The target is a head decoration protein from Clostridium.

Target sequence: MRQSSYTLGAKQNKLRLIAGDHFISLPLKIRKGDVKTLLDSNEVLLAGTLITEDGKPVTSTTTTTDAWGVVYQDVSFKGSMSPTANADDATEVVPIFVHGALYESAVKFNADDAIKAVEKAALKLIIFGE

Starting binder sequence: SREEIRAAAAFGDSLSPAERAELVARYRPEFERYLREDLGVRLEDLSPEVQQNHAAFFVGYRRARQ

Modelled complex:
């Protein structure tokens, strides 16, 4: 198991929302077809995107959400290799941030403040700062 | 690991709000140090609910690992 392979060697105690040495990011294999609505115009799944435990778009309401983690790094799905004739069956391994501290503004929360509050509350293992 | 994280979360969820608040008080010096040094945040900047959730995780994660 990789420990902190993404920990930069310099200035750890100066990166408040990258959370020094302590954060947990888990790899998740995500199918392109499952996240197609989340990809930008360059077919990139952007860092800060909320994701479910099964690697799918979150469904959030003013009372419920299935947000599980936050995409930690941009991942391109452009031209990704598919094991089938269906290009949407292509997969990429995406690092998902599940514990630590993040800048609140870096996370692509729902634009509705009531829904955003539900999403923040569900991510109980993440501290959001400014 | 994923199992340890789930176990720590389950530990916290098993506690009442009063029990979680007790962990904040009981473990305050260790918990403040963890927040400051490992997460880069100050206890006083967190709402009581966030304090309680993270204190429960702090204790639960330590228990799950050792």
């Amino acid at each position: 198991m990789r420990q902190s392979s993404y920990t930069l060697g310099a200035k750890q105690n100066k990166l408040r929302l990258i959370a020094g040495d302590h954060f947990i990011s888990l790899p998740l294999k995500i199918r392109k077809g499952d996240v197609k609505t989340l990809l930008d115009s360059n077919e990139v799944l952007l860092a800060g995107t909320l994701i479910t435990e099964d690697g799918k778009p979150v469904t959030s309401t003013t009372t419920t959400t299935d947000a599980w983690g936050v995409v930690y790094q941009d991942v391109s799905f452009k031209g990704s290799m598919s094991p089938t004739a269906n290009a949407d069956d292509a997969t990429e391994v995406v690092p998902i941030f599940v514990h630590g501290a993040l800048y609140e503004s870096a996370v692509k929360f729902n634009a509705d403040d009531a829904i955003k509050a539900v999403e923040k509350a569900a991510l109980k293992l993440i501290i959001f700062g400014e | 690991s994923r199992e340890e994280i789930r176990a720590a979360a389950a530990f916290g969820d098993s506690l009442s709000p009063a029990e979680r608040a007790e962990l904040v008080a009981r473990y305050r010096p260790e918990f403040e140090r963890y927040l400051r040094e490992d997460l880069g945040v100050r206890l006083e900047d967190l709402s009581p609910e966030v304090q309680q959730n993270h204190a429960a995780f702090f204790v639960g994660y330590r228990r799950a690992r050792q």

All structures and binding outcomes here are computational predictions, and none comes from an assay.

Carrying R2K and L35W, the binder is predicted to bind the target less readily. Its R2 rests on target L26 and its L35 only grazes target I127, but the variant has no reliable modelled placement, so neither replacement can be singled out. The starting binder remains the parent sequence.

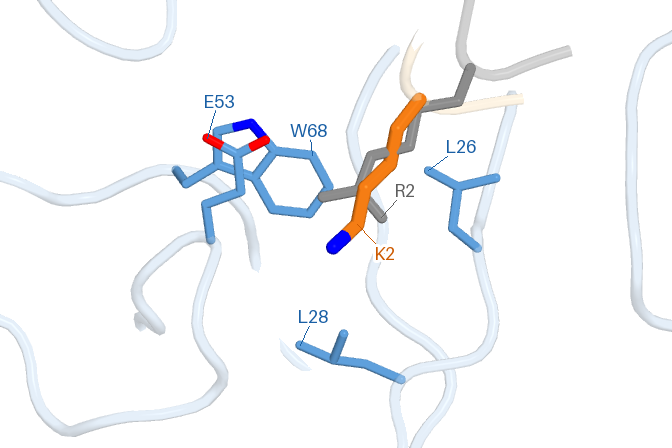
R2K near target L26, L28, E53 and W68, with the old side chain gray, the new one orange and target residues blue. Each close-up shows one of several predicted models, with close polar atoms joined by dashes; only those that persist from model to model count as bonds in the text.

With E4L and I5F, predicted binding gets far better. Position 4 makes no lasting target contact either way. Nearby in helix 1, I5 touches target I24, whereas F5 also reaches L26, V98 and L125. The aromatic ring probably covers this hydrophobic patch more fully, although the pair is tested together. Both replacements enter the parent sequence.

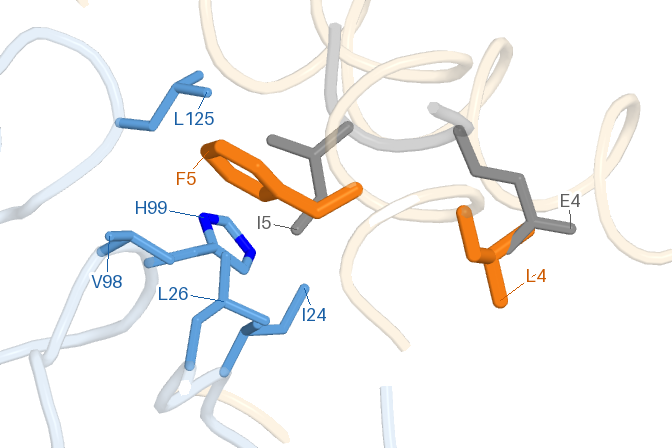
I5F and E4L, with target I24, L26, V98, H99 and L125.

Should D38V and Y61F be adopted, the target is expected to be held about equally tightly. In helix 2, V38 still lies against target H22 but lacks the aspartate's hydrogen bond to it. In helix 3, F61 keeps the tyrosine's contact with target I24 and loses M1. Neither lost interaction seems essential, and the parent sequence is unchanged.

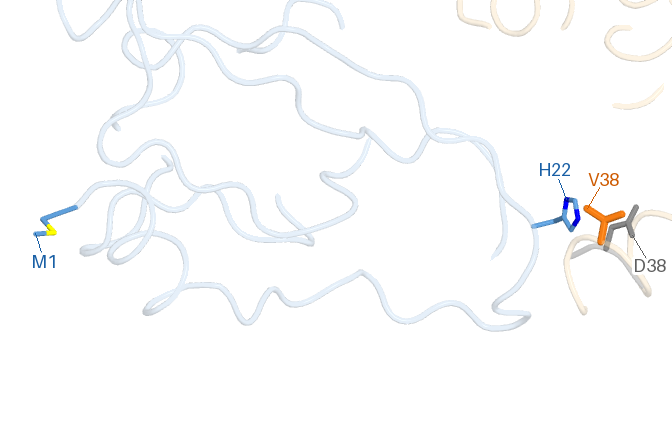
D38V beside target M1 and H22.

Modeling suggests that, upon L39A, the binder loses affinity for the target. L39, in helix 2, sits against target H22 and G100, while alanine only brushes A101. A methyl group is probably too short to fill the space against these loop and strand residues. Leucine stays.

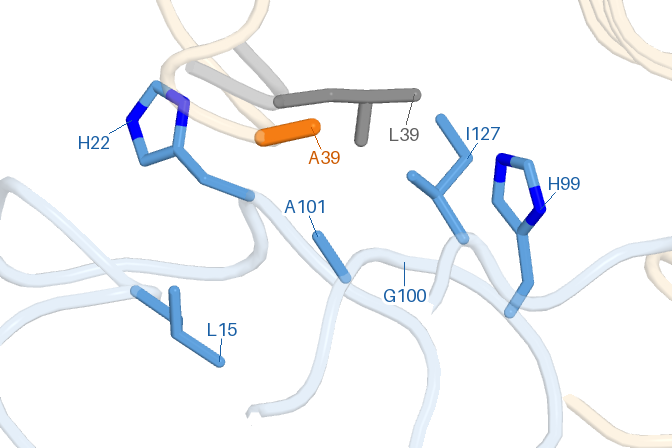
L39A among target L15, H22, H99, G100, A101 and I127.

Relative to the parent sequence, R65K leaves the predicted association about the same. The position lies in a loop at the binder's C-terminal end, where neither side chain contacts the target consistently. The positive charge is preserved too, and the replacement is not kept.

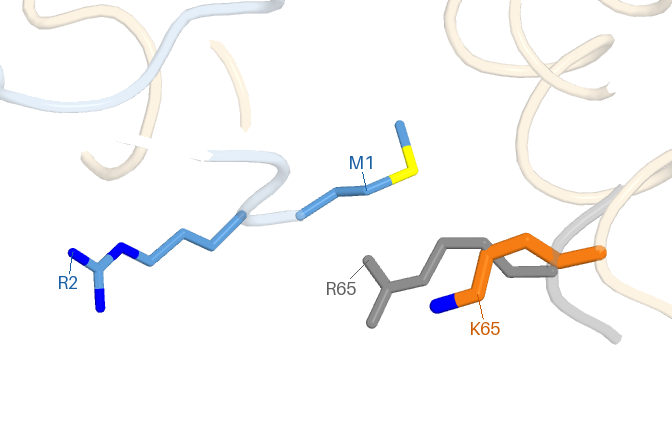
R65K with target M1 and R2.

Given A9V and H54L, the binder is predicted to bind more readily. Position 9 only skims target L125 before and after. H54, in helix 3, hydrogen-bonds to the backbone of target K124 and touches L125, I126 and I127; leucine retains just the packing on L125 and I127. A nonpolar side chain may suit these aliphatic neighbors well enough to offset the lost bond, but V9 could also contribute. Both join the parent sequence.

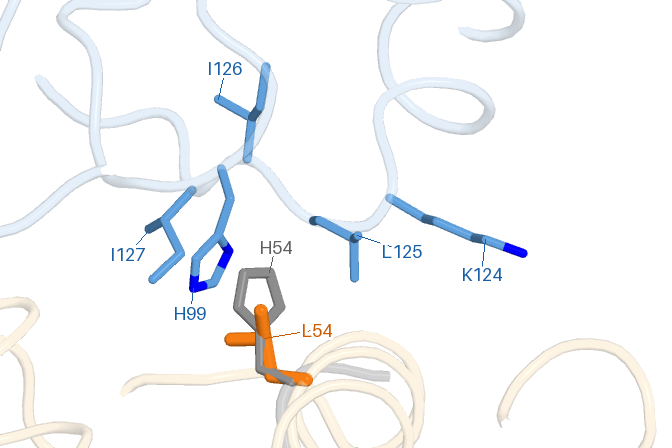
H54L with target H99, K124, L125, I126 and I127.

When it comes to F5I, computed binding gets worse. F5 spans target I24, L26, W68, V98 and L125, and isoleucine reaches only I24 and L26. This reversal isolates position 5 and supports the idea that the ring's wider coverage drives the earlier gain. F5 stays.

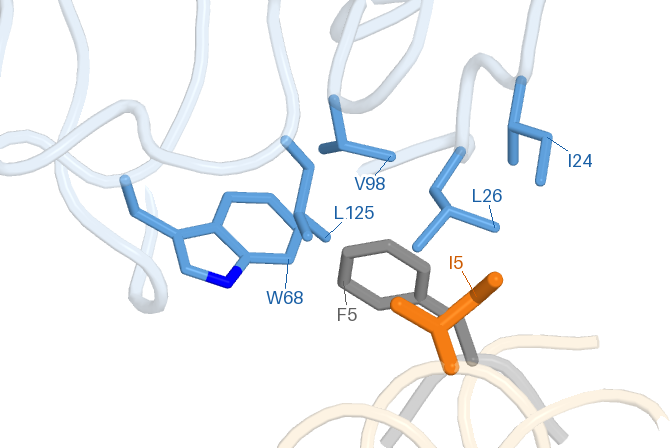
F5I against target I24, L26, W68, V98 and L125.

If F5I and F57Y are made together, the target is expected to be held far more weakly. No dependable pose emerges. In the parent sequence, F57 of helix 3 lies on target I24, H99 and L125, sharing I24 and L125 with F5. The drop exceeds that for F5I alone, so the added hydroxyl may be poorly accommodated in this largely nonpolar spot. Both are discarded.

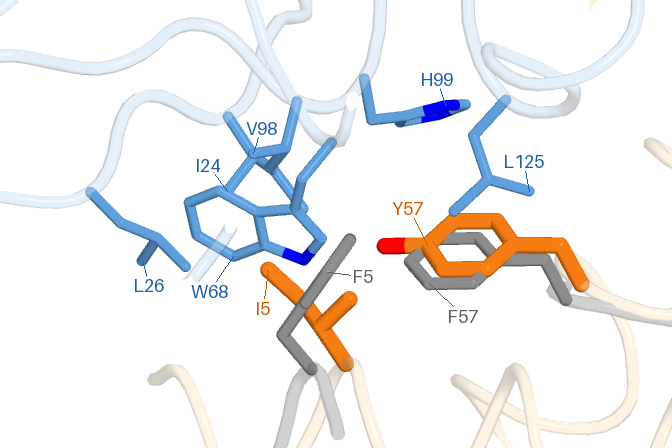
F5I and F57Y with target I24, L26, W68, V98, H99 and L125.

Modeling indicates that F5W lowers affinity for the target. Tryptophan keeps target I24, L26, V98 and L125 but loses W68, while binder L39 picks up target I127. With isoleucine also worse, the patch seems to favor phenylalanine's particular size and shape over bulk as such. The parent sequence keeps F5.

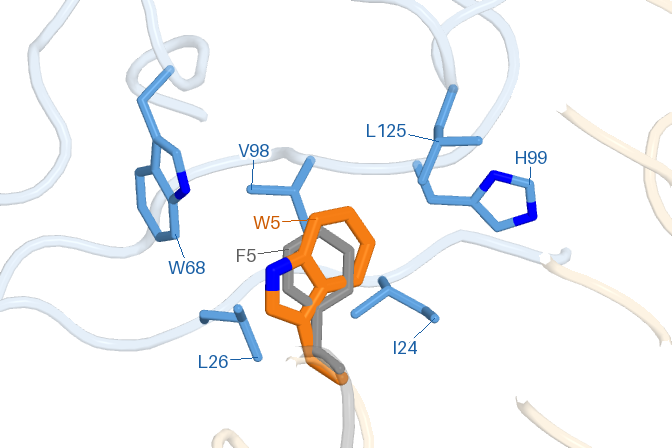
F5W with target I24, L26, W68, V98, H99 and L125.

Compared with the parent sequence, Y61R strengthens the predicted association. Y61 rests on target I24, whereas arginine makes only glancing contact with H22 and I24. Elsewhere, binder L39 gains target I127, but that also happens with F5W, so the contacts do not readily explain the improvement. R61 is carried forward.

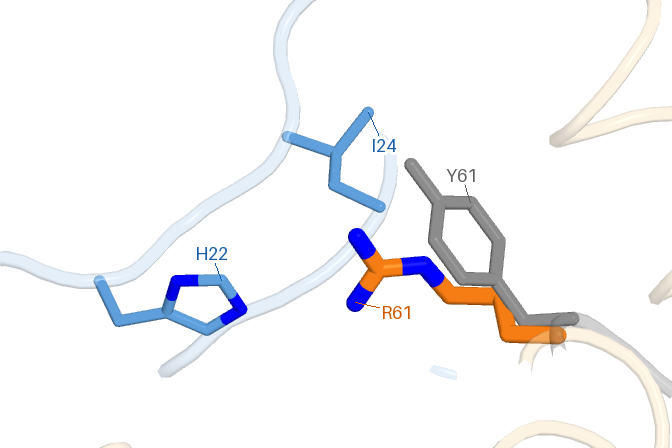
Y61R beside target H22 and I24.

Bearing L46Y and F57T, the binder is predicted to bind far less readily, and its placement becomes uncertain. Loop residue L46 has only marginal contact with target I127, while F57 covers I24, H99 and L125. Small, polar threonine is unlikely to fill the ring's place, though Y46 may share the blame. Neither is retained.

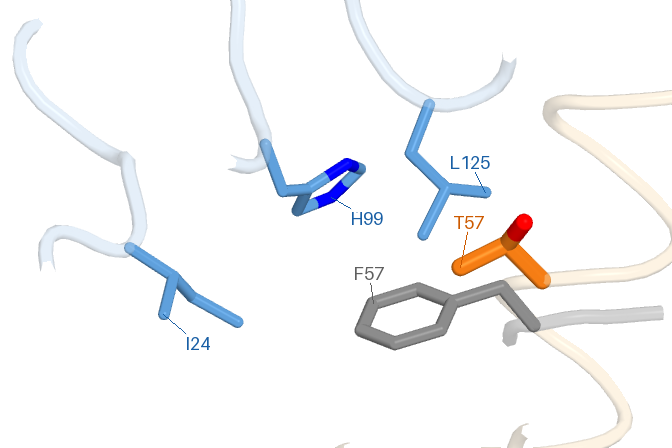
F57T with target I24, H99 and L125, the variant laid onto the earlier design's pose.

As for R20K and F31L, predicted binding gets far worse. Neither helix 2 position has a steady target contact before or after, although binder L39 loses target I127. Direct contacts explain little here. One possibility is that F31 supports the binder's own fold, and with it the interface side chains. The parent sequence stands.

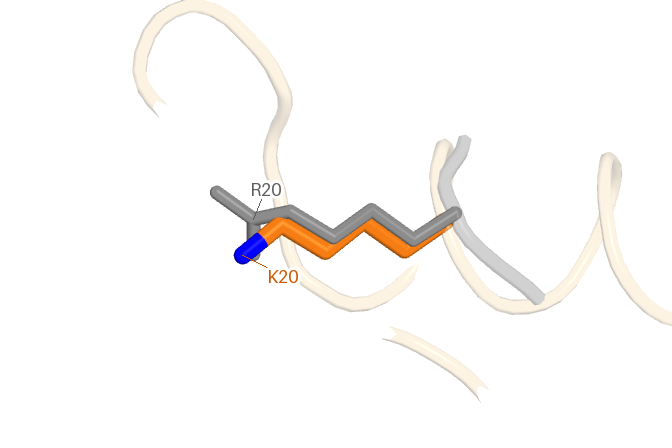
R20K, with no target residue close enough to be drawn.

Should F57P be adopted, the target is expected to be held far more weakly. The model no longer settles on a convincing complex. Proline removes the ring that meets target I24, H99 and L125, and its lack of a backbone NH probably disturbs helix 3 as well. F57 stays.

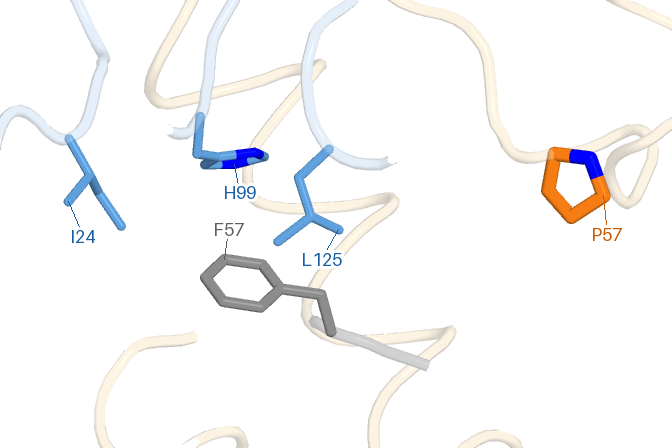
F57P with target I24, H99 and L125, the variant laid onto the earlier design's pose.

Modeling suggests that, upon D38N, the binder roughly retains its affinity. Asparagine lies against target H22 as aspartate does here, and adds a hydrogen bond to it; binder L39 also gains target G100. Together with the D38V variant, this implies that neither charge nor hydrogen bonding matters much at position 38. D38 remains in the parent sequence.

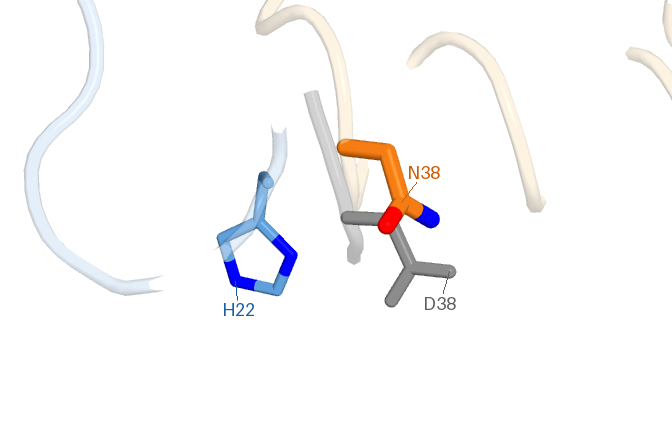
D38N beside target H22.

Relative to the parent sequence, R6L with F57L greatly weakens the predicted association. The pose shifts. R6, in helix 1, forms a salt bridge with target E53, whereas L6 lands on Y103. Position 57 leaves target I24, H99 and L125 for I127. Losing the charge pair, the ring or both may unseat the binder, and both replacements are dropped.

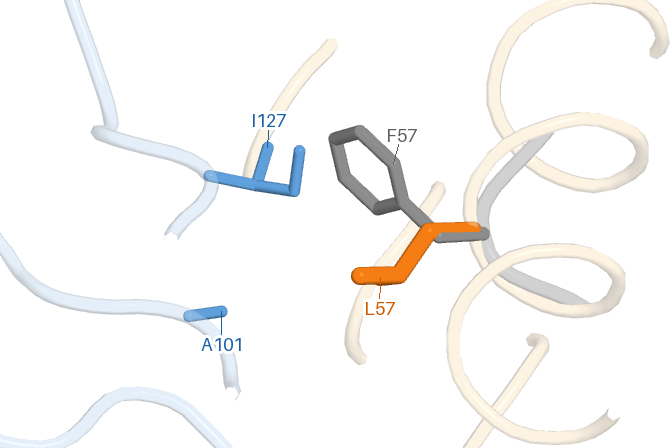
F57L with target A101 and I127, the old binder laid onto the new pose.

With F5I and R20K in place, the binder is predicted to bind less readily. I5 reaches only target I24, giving up L26, V98 and L125, and binder Y34 loses its hydrogen bond and packing with target H22. Position 20 still has no lasting target contact. The decline resembles that for F5I alone, which points to F31L as the likelier cause of the earlier large loss alongside R20K. The parent sequence is unchanged.

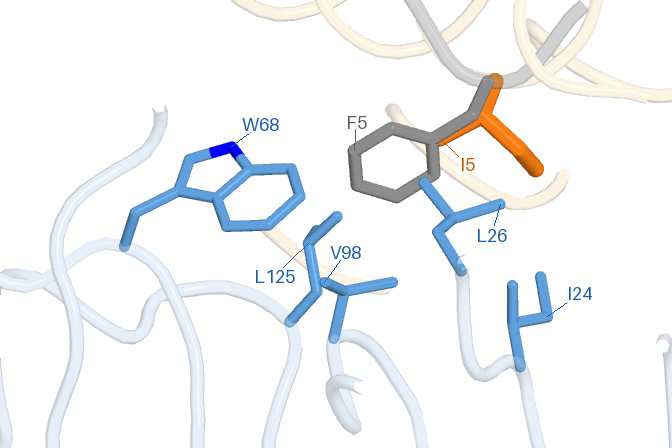
F5I near target I24, L26, W68, V98 and L125.

When it comes to Y34T and N53R, computed binding gets far worse. Y34, in helix 2, rests on target H22 and hydrogen-bonds to H22 and H99; the shorter threonine keeps none of this. In helix 3, R53 touches target K124 as asparagine does, but brings like charges together. Binder L39 and V41 also lose target I127, while L39 gains G100 and binder F58 gains H99. Lost hydrogen bonds and repulsion are both plausible causes, and neither replacement is kept.

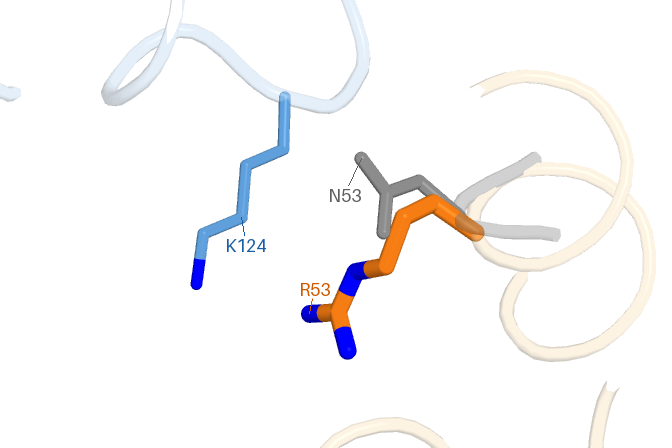
N53R beside target K124.

If F5I alone is made in the current parent sequence, the target is expected to be held more weakly. Isoleucine keeps target I24 and L26 but misses V98 and L125, and binder L39 loses target I127. The preference for phenylalanine thus persists with R61 present, again probably through better coverage of the patch. F5 stays.

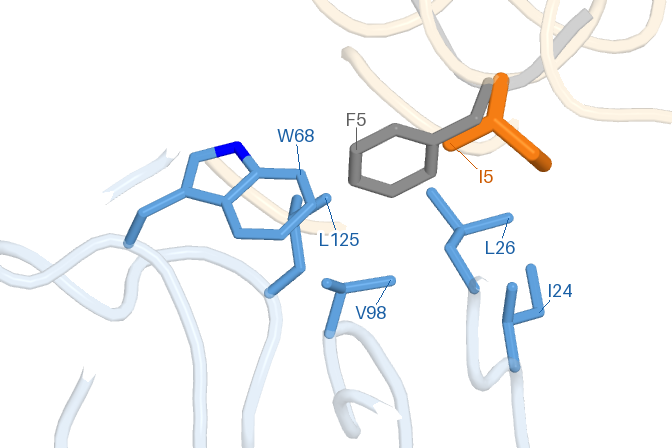
F5I with target I24, L26, W68, V98 and L125.

Modeling indicates that, upon S1L and L46Y, the binder loses much of its affinity. Both loop positions go from slight contact to fuller packing, L1 on target L26 and Y46 on target I127, so the contacts do not account for the loss. L46Y appears in both this and the F57T variant, making it suspect, but it is never tested alone. The parent sequence is retained.

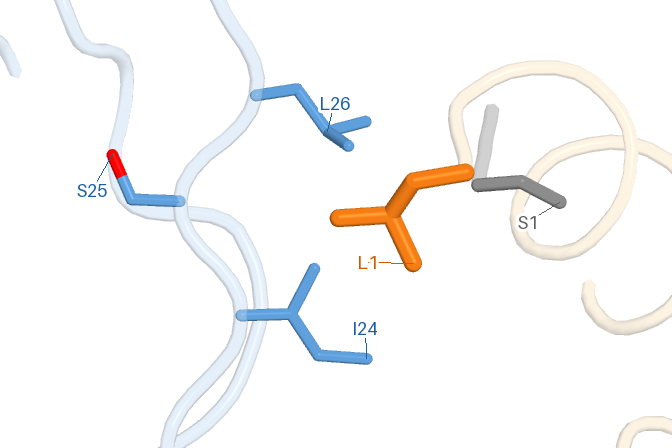
S1L with target I24, S25 and L26.

The best design overall carries E4L, I5F, A9V, H54L and Y61R. It is predicted to bind far better than the starting binder, with a confidently modelled interface.

Final binder sequence: SRELFRAAVAFGDSLSPAERAELVARYRPEFERYLREDLGVRLEDLSPEVQQNLAAFFVGRRRARQ

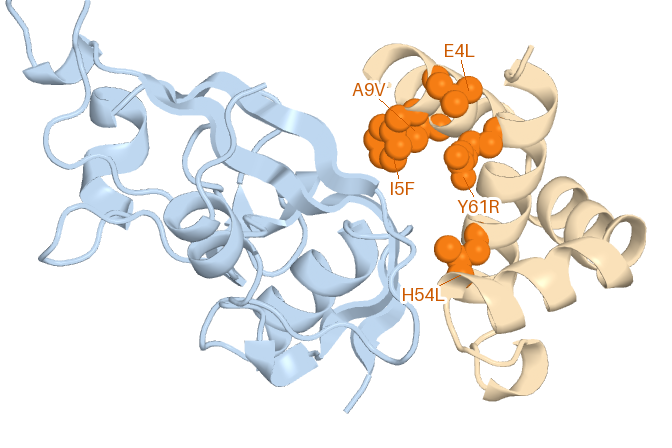
The whole final complex, with the target pale blue, the binder pale orange and side chains that differ from the start as orange spheres.

The predictions favor a binder that covers the target's hydrophobic patch at I24, L26, V98 and L125 with well-fitted nonpolar side chains. Phenylalanine at binder position 5 does better than either isoleucine or tryptophan. F57 adjoins it, over target I24, H99 and L125, and every variant that replaces it fares far worse, although only proline is tested alone. Leucine is favored over alanine at position 39, against target H22, H99 and I127. L54, adopted together with V9, covers target L125 and I127, with binder V41 also meeting I127.

Around this core, the favored design keeps polar partners: binder Y34 hydrogen-bonds to target H22 and H99, R2 hydrogen-bonds to the backbone of target P27, and R6 and D13 form salt bridges with target E53 and K124, respectively. Their individual contributions are not isolated. Arginine is preferred to tyrosine at position 61 for unclear reasons, while positions 38 and 65 tolerate the replacements tried.

The predictions argue against shrinking F5 or L39 and against replacing F57. Less certainly, since the evidence comes from paired replacements, they disfavor shortening Y34, removing R6, placing a positive charge beside target K124, putting tyrosine at position 46, and altering F31, even though it makes no steady contact with the target.